Antibody mutations at the surface of a Parabacteroides thioredoxin

The antibody covers a patch of loops, helix and strand on a thiol reductase thioredoxin from an unclassified Parabacteroides. The patch mixes hydrophobic, polar and charged side chains. All structures here, and every gain, loss or tie, are computed estimates rather than measurements.

Target: MGTIHLNKESFAARVSDVLESGQWKYLGDKPAIIDFFATWCGPCQALAPTLDAAAERFADQIYVYKVDVDEEPELASLFNIRSIPTLLFVPMQGKPKINVGLMSKSDIDFAVKNVLLQK

Starting antibody variable domains: VH: QVQLQQPGTELVNPGASLKMSCKTSGYSFITYVMHWVKQTPGQGLEWIGAILSLIDRISYSQKFKGKATLTTDTSSSTAYMQLSSLTSEDSAVYYCAREEDYAMLYWGQGTSVTVSS VL: QIVLTQSPSSLAVSVGEKVTLSCKSSQSLFNEHGPKNFLAWYQQKSGRSPKLLLHWAETRASGVPDRFTGSGSGTDFTLTISSVKAEDLAVYYCQQSHSSVETFGGGTKLEIK

A model of the two together, with the target as the first chain:
Amino acid sequence: MGTIHLNKESFAARVSDVLESGQWKYLGDKPAIIDFFATWCGPCQALAPTLDAAAERFADQIYVYKVDVDEEPELASLFNIRSIPTLLFVPMQGKPKINVGLMSKSDIDFAVKNVLLQK
Amino acid sequence: QVQLQQPGTELVNPGASLKMSCKTSGYSFITYVMHWVKQTPGQGLEWIGAILSLIDRISYSQKFKGKATLTTDTSSSTAYMQLSSLTSEDSAVYYCAREEDYAMLYWGQGTSVTVSS
Amino acid sequence: QIVLTQSPSSLAVSVGEKVTLSCKSSQSLFNEHGPKNFLAWYQQKSGRSPKLLLHWAETRASGVPDRFTGSGSGTDFTLTISSVKAEDLAVYYCQQSHSSVETFGGGTKLEIK
Repeated sequence: MGTIHLNKESFAARVSDVLESGQWKYLGDKPAIIDFFATWCGPCQALAPTLDAAAERFADQIYVYKVDVDEEPELASLFNIRSIPTLLFVPMQGKPKINVGLMSKSDIDFAVKNVLLQK
Repeated sequence: QVQLQQPGTELVNPGASLKMSCKTSGYSFITYVMHWVKQTPGQGLEWIGAILSLIDRISYSQKFKGKATLTTDTSSSTAYMQLSSLTSEDSAVYYCAREEDYAMLYWGQGTSVTVSS
Repeated sequence: QIVLTQSPSSLAVSVGEKVTLSCKSSQSLFNEHGPKNFLAWYQQKSGRSPKLLLHWAETRASGVPDRFTGSGSGTDFTLTISSVKAEDLAVYYCQQSHSSVETFGGGTKLEIK
């Protein structure tokens, strides 16, 4: 599948070193979605196929990352994650945008087009 | 070392607005939630709201919507709260507090606001 | 909004006594994905800022003496002081962070006889 799991170290290399630098600078060459999930979370499992399809639909335009909140508590705390699933939309410029809860295909596509791909 | 500096006292007229500061140092300002808390003399703690600059997330208590406005200036690592249309009911101590692990670990010394009659 | 109800509103005890303070939530504070209860306890001495005692219901903040313990889950939580000292004279507040709209309990005033 086109999704990539992140830990604290790969987040710092692929997304941002904000935990150490204190400033948000996105390091990727394409905008990203980050899915905050847990392995036994029913709604997270329901979202996974929708995200896999989005990763294929936008494969040359975005990255789709996943963060397990049970394994990466510091990354979850960084974005004040209180419920899952939660999606983080990381544009090429500016601050990331957060969406708490499930998103439909159309909601994801709208967010990709208007937050990640808008000029 | 984490520090949150607030002005000690403010005396203001009824009907005015007041913008108070919480100047921070010793940590990455944008990556921690800043809370604001009210305490009227002889009363308990009231949560006003919180702001996370990293994602521009702001939450308010329903009671303080329209009364309080939270902002930040990341270049100076300073959080602000503005209170509008001040009345004697707004006379209180106002704290800023930085979150860590979903709790308020570091607190300012508080700003004592007195709205004169 | 989540309502936290603390009881008793005040109490007076002698040095060395065991004290149990209650905080009851209108909604569960348990997050299955942590798993954590998103409840904190604060101590406030007269004229001072609040001080974090416990978070996640039972985890002591750094430097907090082990005579302070937290327990409970879901909607019912307890702060216990196993042997009260004179310096424990304070108001104690619970606070929930389960919702993005956070709330404090009304406080319990602990007095020393």

Numbering is sequential along each chain. Antibody residues are marked heavy or light, and all others belong to the target. Each variant is built on and compared with the reference, the best design so far.

Variant 1. What does heavy D56W, in CDR-H2, do?

Result: Predicted affinity falls. Heavy Asp56 forms a salt bridge with Lys95. Tryptophan lies against Lys95 and Lys97 but has no charge to pair with either, so the added bulk apparently cannot replace the bridge.

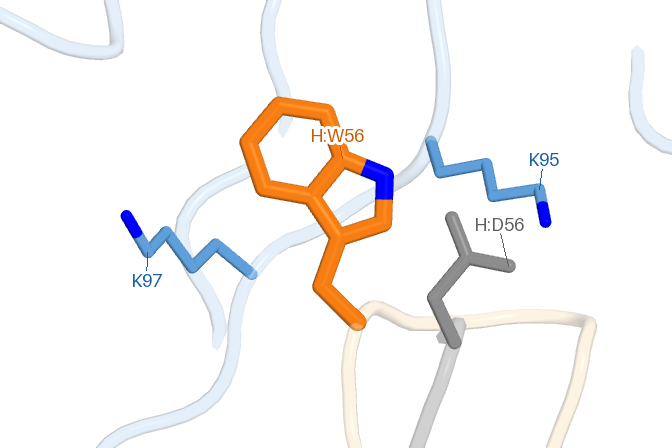
Heavy D56W beside Lys95 and Lys97, with the old side chain in gray, the new one in orange and target residues in blue. Here and below, any dashes link polar atoms that lie close in one sampled model; the text follows the consensus of the predictions, so the two can differ.

Variant 2. How does heavy L54P/D56M fare?

Result: It ranks far lower, and no reliable binding pose emerges. In the reference, heavy Leu54 rests against Trp24, Leu78 and Phe79. Proline would shorten that hydrophobic reach and constrain the loop, while methionine gives up the Lys95 salt bridge. Either could contribute.

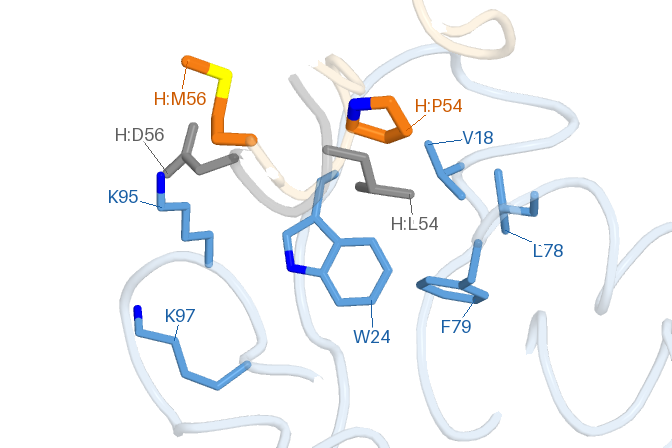
Heavy L54P/D56M with Trp24, Leu78, Phe79 and Lys95.

Variant 3. What follows from combining heavy T31R with light E102Y?

Result: Predicted affinity is essentially unchanged. Heavy Thr31 in CDR-H1 touches Leu78, while arginine also reaches Val18 and Leu19 and hydrogen-bonds to the Leu19 backbone. In CDR-L3, light Tyr102 turns a salt bridge with Arg82 into a hydrogen bond. The heavy Glu99 bridge to Arg82 and a heavy Ser53 bond to Lys95 also disappear. Gains and losses may cancel.

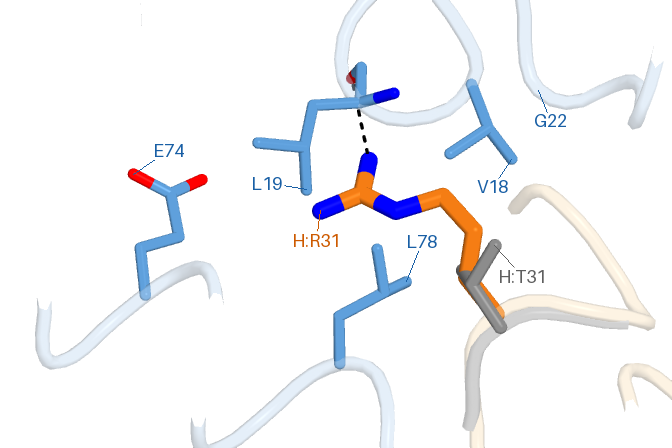
Heavy T31R with Val18, Leu19 and Leu78.

Variant 4. Is heavy S53Y/L54S expected to help or hurt?

Result: It is expected to hurt badly, and the complex cannot be modelled with confidence. Tyrosine replaces a small serine that hydrogen-bonds to Lys95, and serine replaces the leucine covering Trp24, Leu78 and Phe79. Crowding and lost hydrophobic contact are both plausible causes.

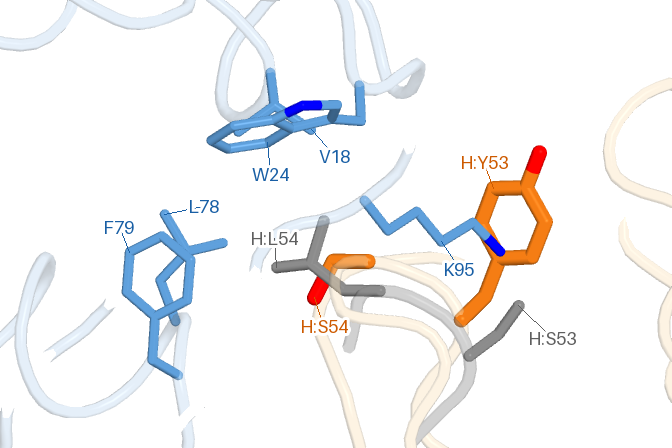
Heavy S53Y/L54S with Trp24, Leu78, Phe79 and Lys95.

Variant 5. Where does heavy S28R/Y102R rank?

Result: It ranks lower. Heavy position 28, previously just grazing the target, gains a hydrogen bond to the Leu19 backbone. In CDR-H3, however, heavy Tyr102 lies along Asn80, Ile81 and Arg82 and bonds to the Ile81 backbone. Its replacement keeps only the Arg82 contact, putting two positive charges together. That repulsion and the lost ring probably outweigh the new bond.

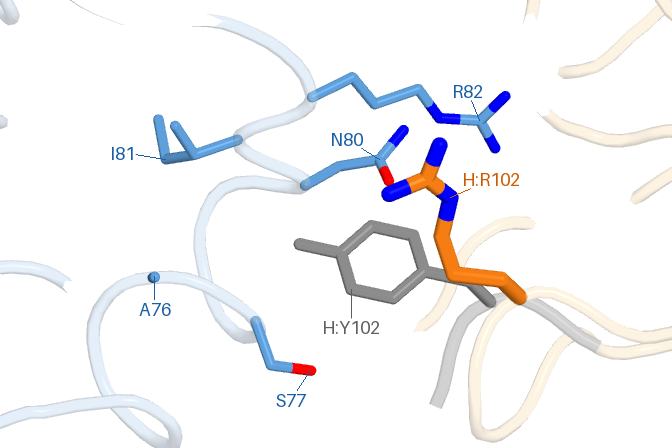
Heavy Y102R with Asn80, Ile81 and Arg82.

Variant 6. What happens with heavy L52E/S53G?

Result: Predicted affinity drops. Heavy position 52 trades hydrophobic contact with Phe79 for a hydrogen bond to Asn80. Glycine keeps the backbone bond to Lys95 but lacks the serine hydroxyl. Heavy Asp56 also loses its salt bridge and heavy Ile55 leaves Pro96, suggesting a wider disturbance of CDR-H2.

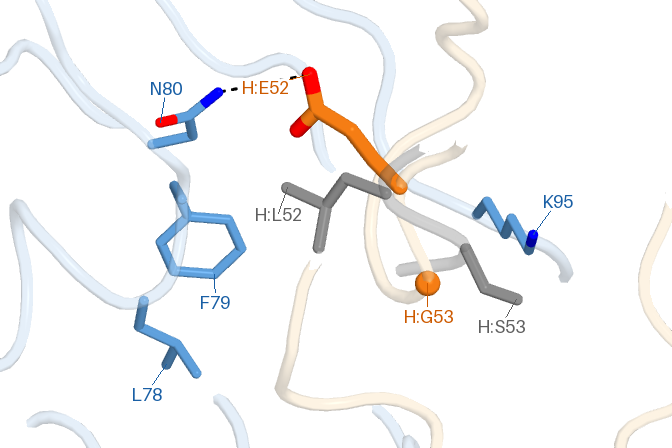
Heavy L52E/S53G with Phe79, Asn80 and Lys95.

Variant 7. How does heavy L54M/Y102T compare?

Result: This pair ranks below the reference. Methionine preserves the leucine's hydrophobic contacts and adds Val18, whereas threonine only brushes Arg82 and loses the tyrosine's hold on Asn80 and Ile81. The missing tyrosine is the likelier cause, though neither mutation is tested alone.

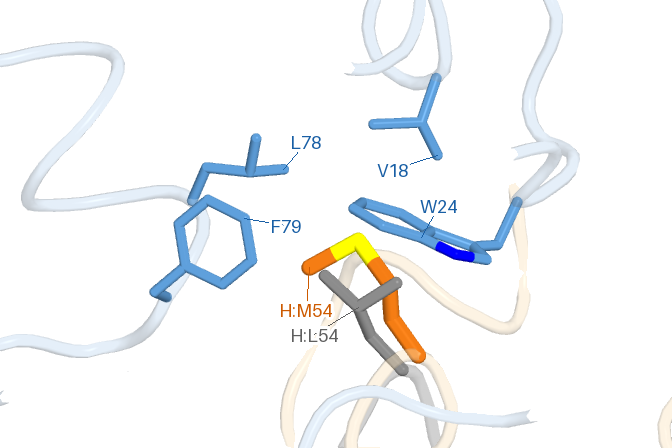
Heavy L54M with Val18, Trp24, Leu78 and Phe79.

Variant 8. What is the effect of heavy R57Q with light S99T?

Result: Predicted affinity rises, and this variant becomes the reference. Heavy Arg57 in CDR-H2 hardly reaches Ile98 and Val100, whereas glutamine hydrogen-bonds to Asn80, which loses its contacts with heavy Glu99 and heavy Tyr102. Light Thr99 retains the serine's backbone bond to Arg82. An amide suits asparagine, and removing a positive charge may help near this lysine- and arginine-bearing surface, but the credit belongs to the pair.

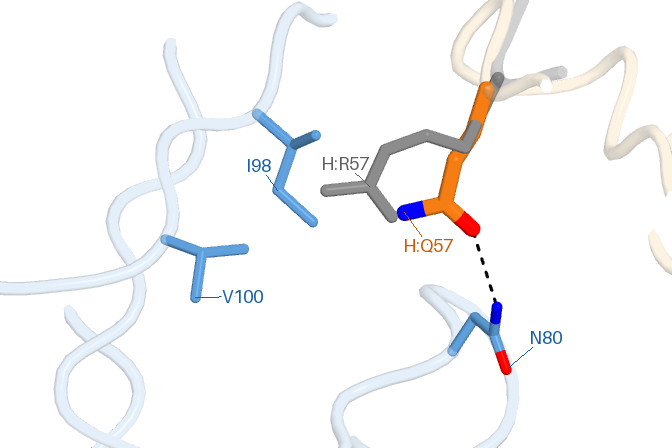
Heavy R57Q with Asn80, Ile98 and Val100.

Variant 9. What does heavy V33F/L54E do?

Result: Predicted affinity falls sharply, with no dependable pose. Heavy Val33 in CDR-H1 sits against Asn80, where phenylalanine may be too large. Glutamate at heavy 54 would bring a charge into the hydrophobic patch formed by Trp24, Leu78 and Phe79, which is probably costly.

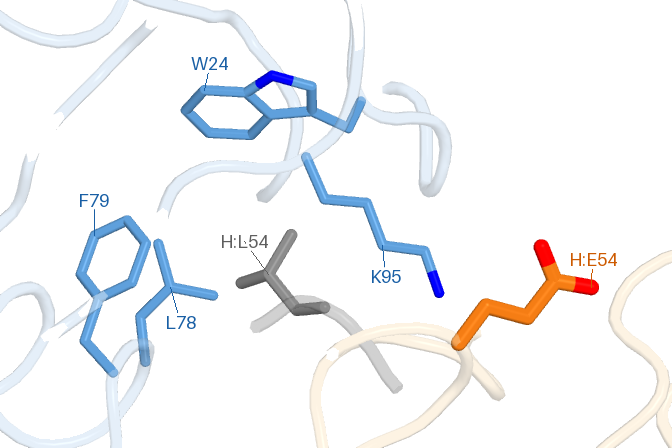
Heavy L54E, with the variant laid onto the earlier design's pose, near Trp24, Leu78, Phe79 and Lys95.

Variant 10. How does heavy D56H with light H33K fare?

Result: The combination ranks much lower. In the reference, heavy Asp56 pairs with both Lys95 and Lys97, but histidine makes no lasting contact. In CDR-L1, light His33 touches Trp40, Val69 and Ile84, and lysine keeps only Trp40. Losing salt bridges and hydrophobic contact together could explain the size of the drop.

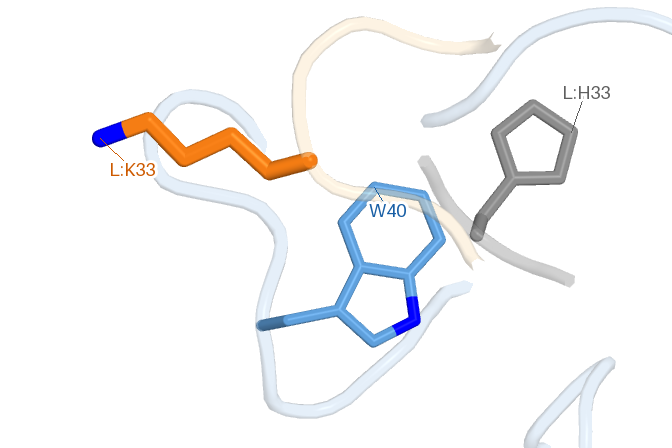
Light H33K near Trp40, with the old binder laid onto the new pose.

Variant 11. Is heavy S28L/E99H expected to help or hurt?

Result: The pair is expected to hurt substantially. Heavy Ser28 hydrogen-bonds to the Gly22 backbone in this reference, while leucine merely rests against Glu20 and Gly22. Histidine at heavy 99 in CDR-H3 gives up the Arg82 salt bridge and scarcely touches Asn80 or Arg82. Both positions lose a polar partner without a comparable replacement, which may account for the outcome.

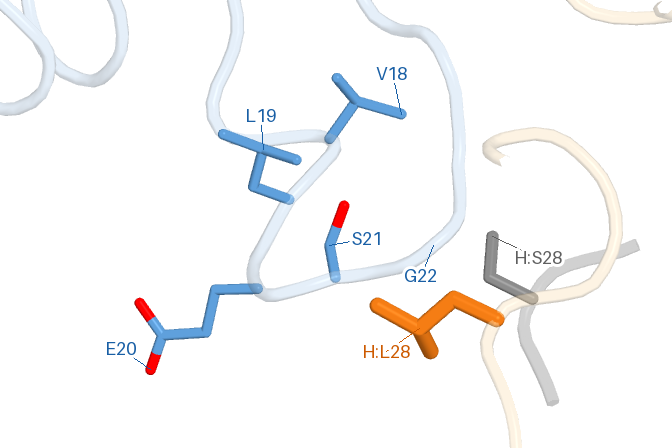
Heavy S28L with Leu19, Glu20 and Gly22.

Variant 12. Where does heavy T31K with light H33I rank?

Result: It ranks higher and becomes the reference, retaining heavy Gln57 and light Thr99. Heavy Lys31 keeps the Leu78 contact and reaches Leu19 and its backbone, much as arginine does in variant 3. Light Ile33 leaves Trp40 and Val69 to lie along Ile81, Arg82, Ser83 and Ile84, and light Asn31 gains a bond to the Arg82 backbone. A branched hydrophobic side chain seems to suit this loop, although the two contributions cannot be separated.

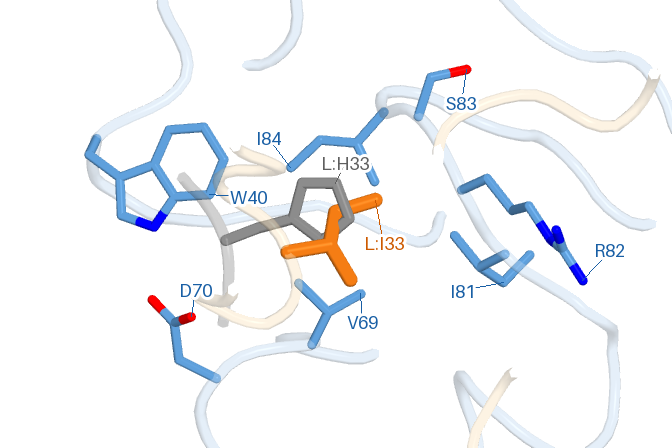
Light H33I with Trp40, Val69, Ile81, Arg82, Ser83 and Ile84.

Variant 13. What does heavy E99Q do on its own?

Result: Predicted affinity rises, and the mutation joins the reference. Glutamine exchanges the Arg82 salt bridge for hydrogen bonds to both Asn80 and Arg82, and heavy Tyr102 regains contact with Asn80 and Ile81. Since light Glu102 still pairs with Arg82, a second acid may be worth less than an amide that both donates and accepts hydrogen bonds. Set beside the histidine of variant 11, this suggests that the charge is dispensable if polar contact is maintained.

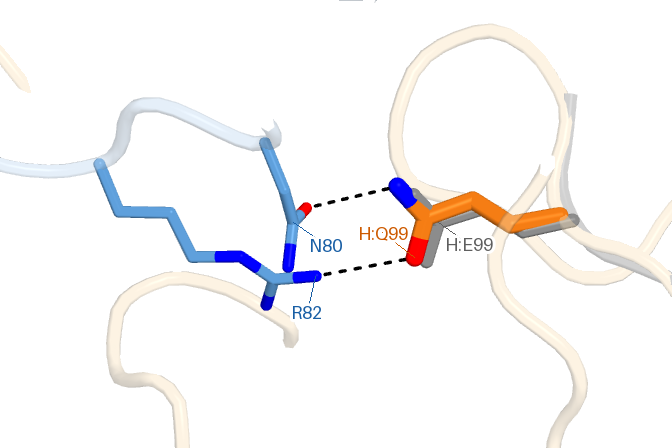
Heavy E99Q with Asn80 and Arg82.

Variant 14. How does light E102D compare?

Result: It ranks about level, so the reference stays. The shorter aspartate still forms the Arg82 salt bridge, suggesting that either acid can reach.

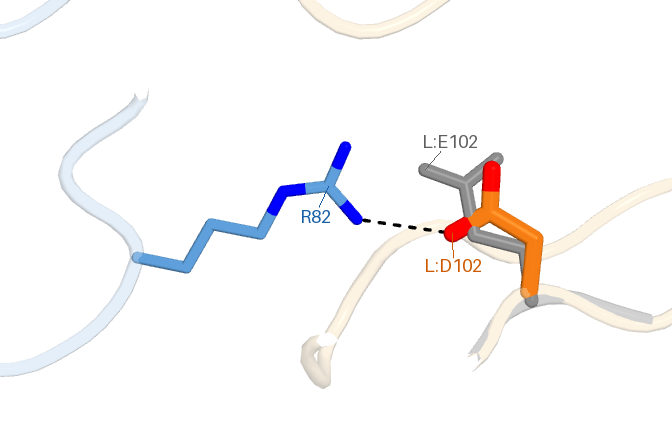
Light E102D with Arg82.

Variant 15. What follows from light E32R/G34F, in CDR-L1?

Result: Predicted affinity holds steady. Light Arg32 lies against Trp40 as the glutamate does, and light Phe34 reaches Ala76, where glycine has no stable contact. Meanwhile, heavy Gln99 loses its bond to Arg82, and heavy Tyr102 and light Ile33 lose touch with Ile81. The contacts seem to be redistributed without net gain.

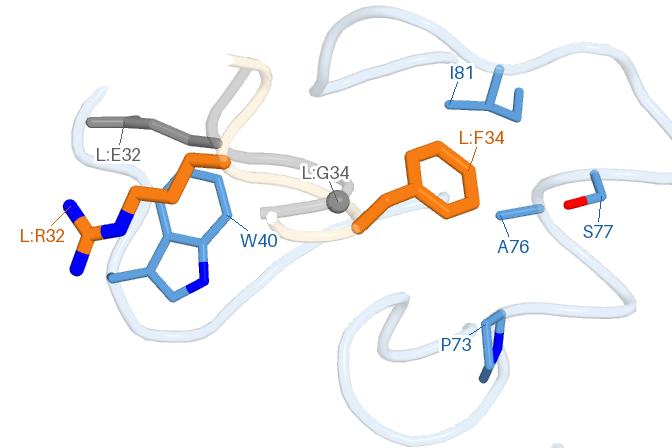
Light E32R/G34F with Trp40, Ala76 and Ile81.

Variant 16. What about light E32R alone?

Result: It is expected to make little difference. The Trp40 contact survives the charge reversal, probably because it depends on the side chain's carbon atoms more than its charged tip. Light Ile33 gains Trp40, while it and heavy Tyr102 again lose Ile81.

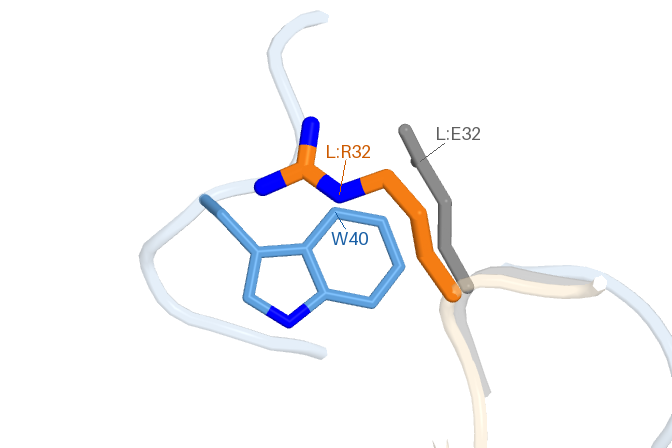
Light E32R with Trp40.

Variant 17. What is the effect of heavy M104L with light G34F?

Result: The ranking hardly moves, and neither mutation is kept. Heavy position 104 in CDR-H3 makes no stable target contact with either side chain. Light Phe34 again reaches Ala76 and the same Ile81 contacts disappear, so the added ring brings no evident benefit.

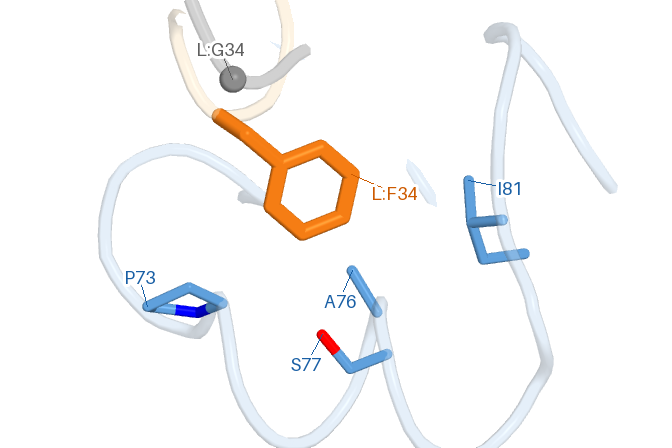
Light G34F with Pro73, Ala76, Ser77 and Ile81.

The best design is variant 13, carrying heavy T31K/R57Q/E99Q and light H33I/S99T. It ranks far above the starting antibody, and its interface is predicted with confidence.

Final sequences: VH: QVQLQQPGTELVNPGASLKMSCKTSGYSFIKYVMHWVKQTPGQGLEWIGAILSLIDQISYSQKFKGKATLTTDTSSSTAYMQLSSLTSEDSAVYYCARQEDYAMLYWGQGTSVTVSS VL: QIVLTQSPSSLAVSVGEKVTLSCKSSQSLFNEIGPKNFLAWYQQKSGRSPKLLLHWAETRASGVPDRFTGSGSGTDFTLTISSVKAEDLAVYYCQQSHTSVETFGGGTKLEIK

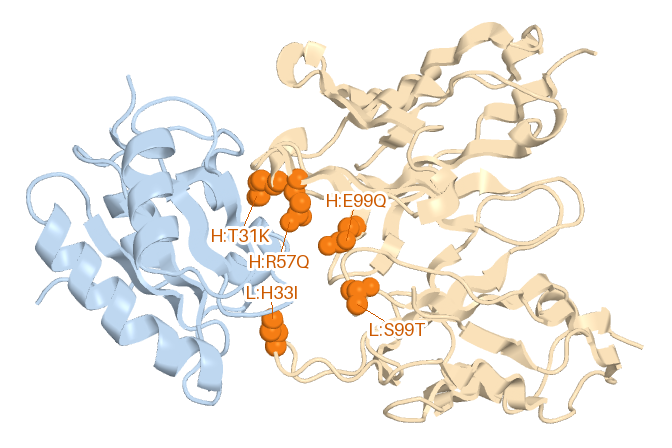
The final complex, with the target in pale blue, the antibody in pale orange and side chains that differ from the start as orange spheres.

For the hydrophobic patch around Trp24, Leu78 and Phe79, the predictions favor aliphatic side chains, supplied by heavy Ile30, Leu52, Leu54 and Ile55. Beside it, they favor heavy Ser53 and an acid at heavy 56 facing Lys95. Along the loop from Asn80 to Ile84, they favor glutamines at heavy 57 and 99, tyrosine at heavy 102 and isoleucine at light 33, with either acid at light 102 pairing with Arg82. Lysine at heavy 31 accompanies a gain by the Leu19 backbone, while light 32 and 34 tolerate change without improving the ranking.

The predictions argue against removing the charge at heavy 56, putting proline or a polar residue at heavy 54, replacing heavy Tyr102 with a small or positive residue, and leaving heavy 99 without a polar partner. Only the first of these warnings rests on an isolated mutation; the others are inferred from pairs.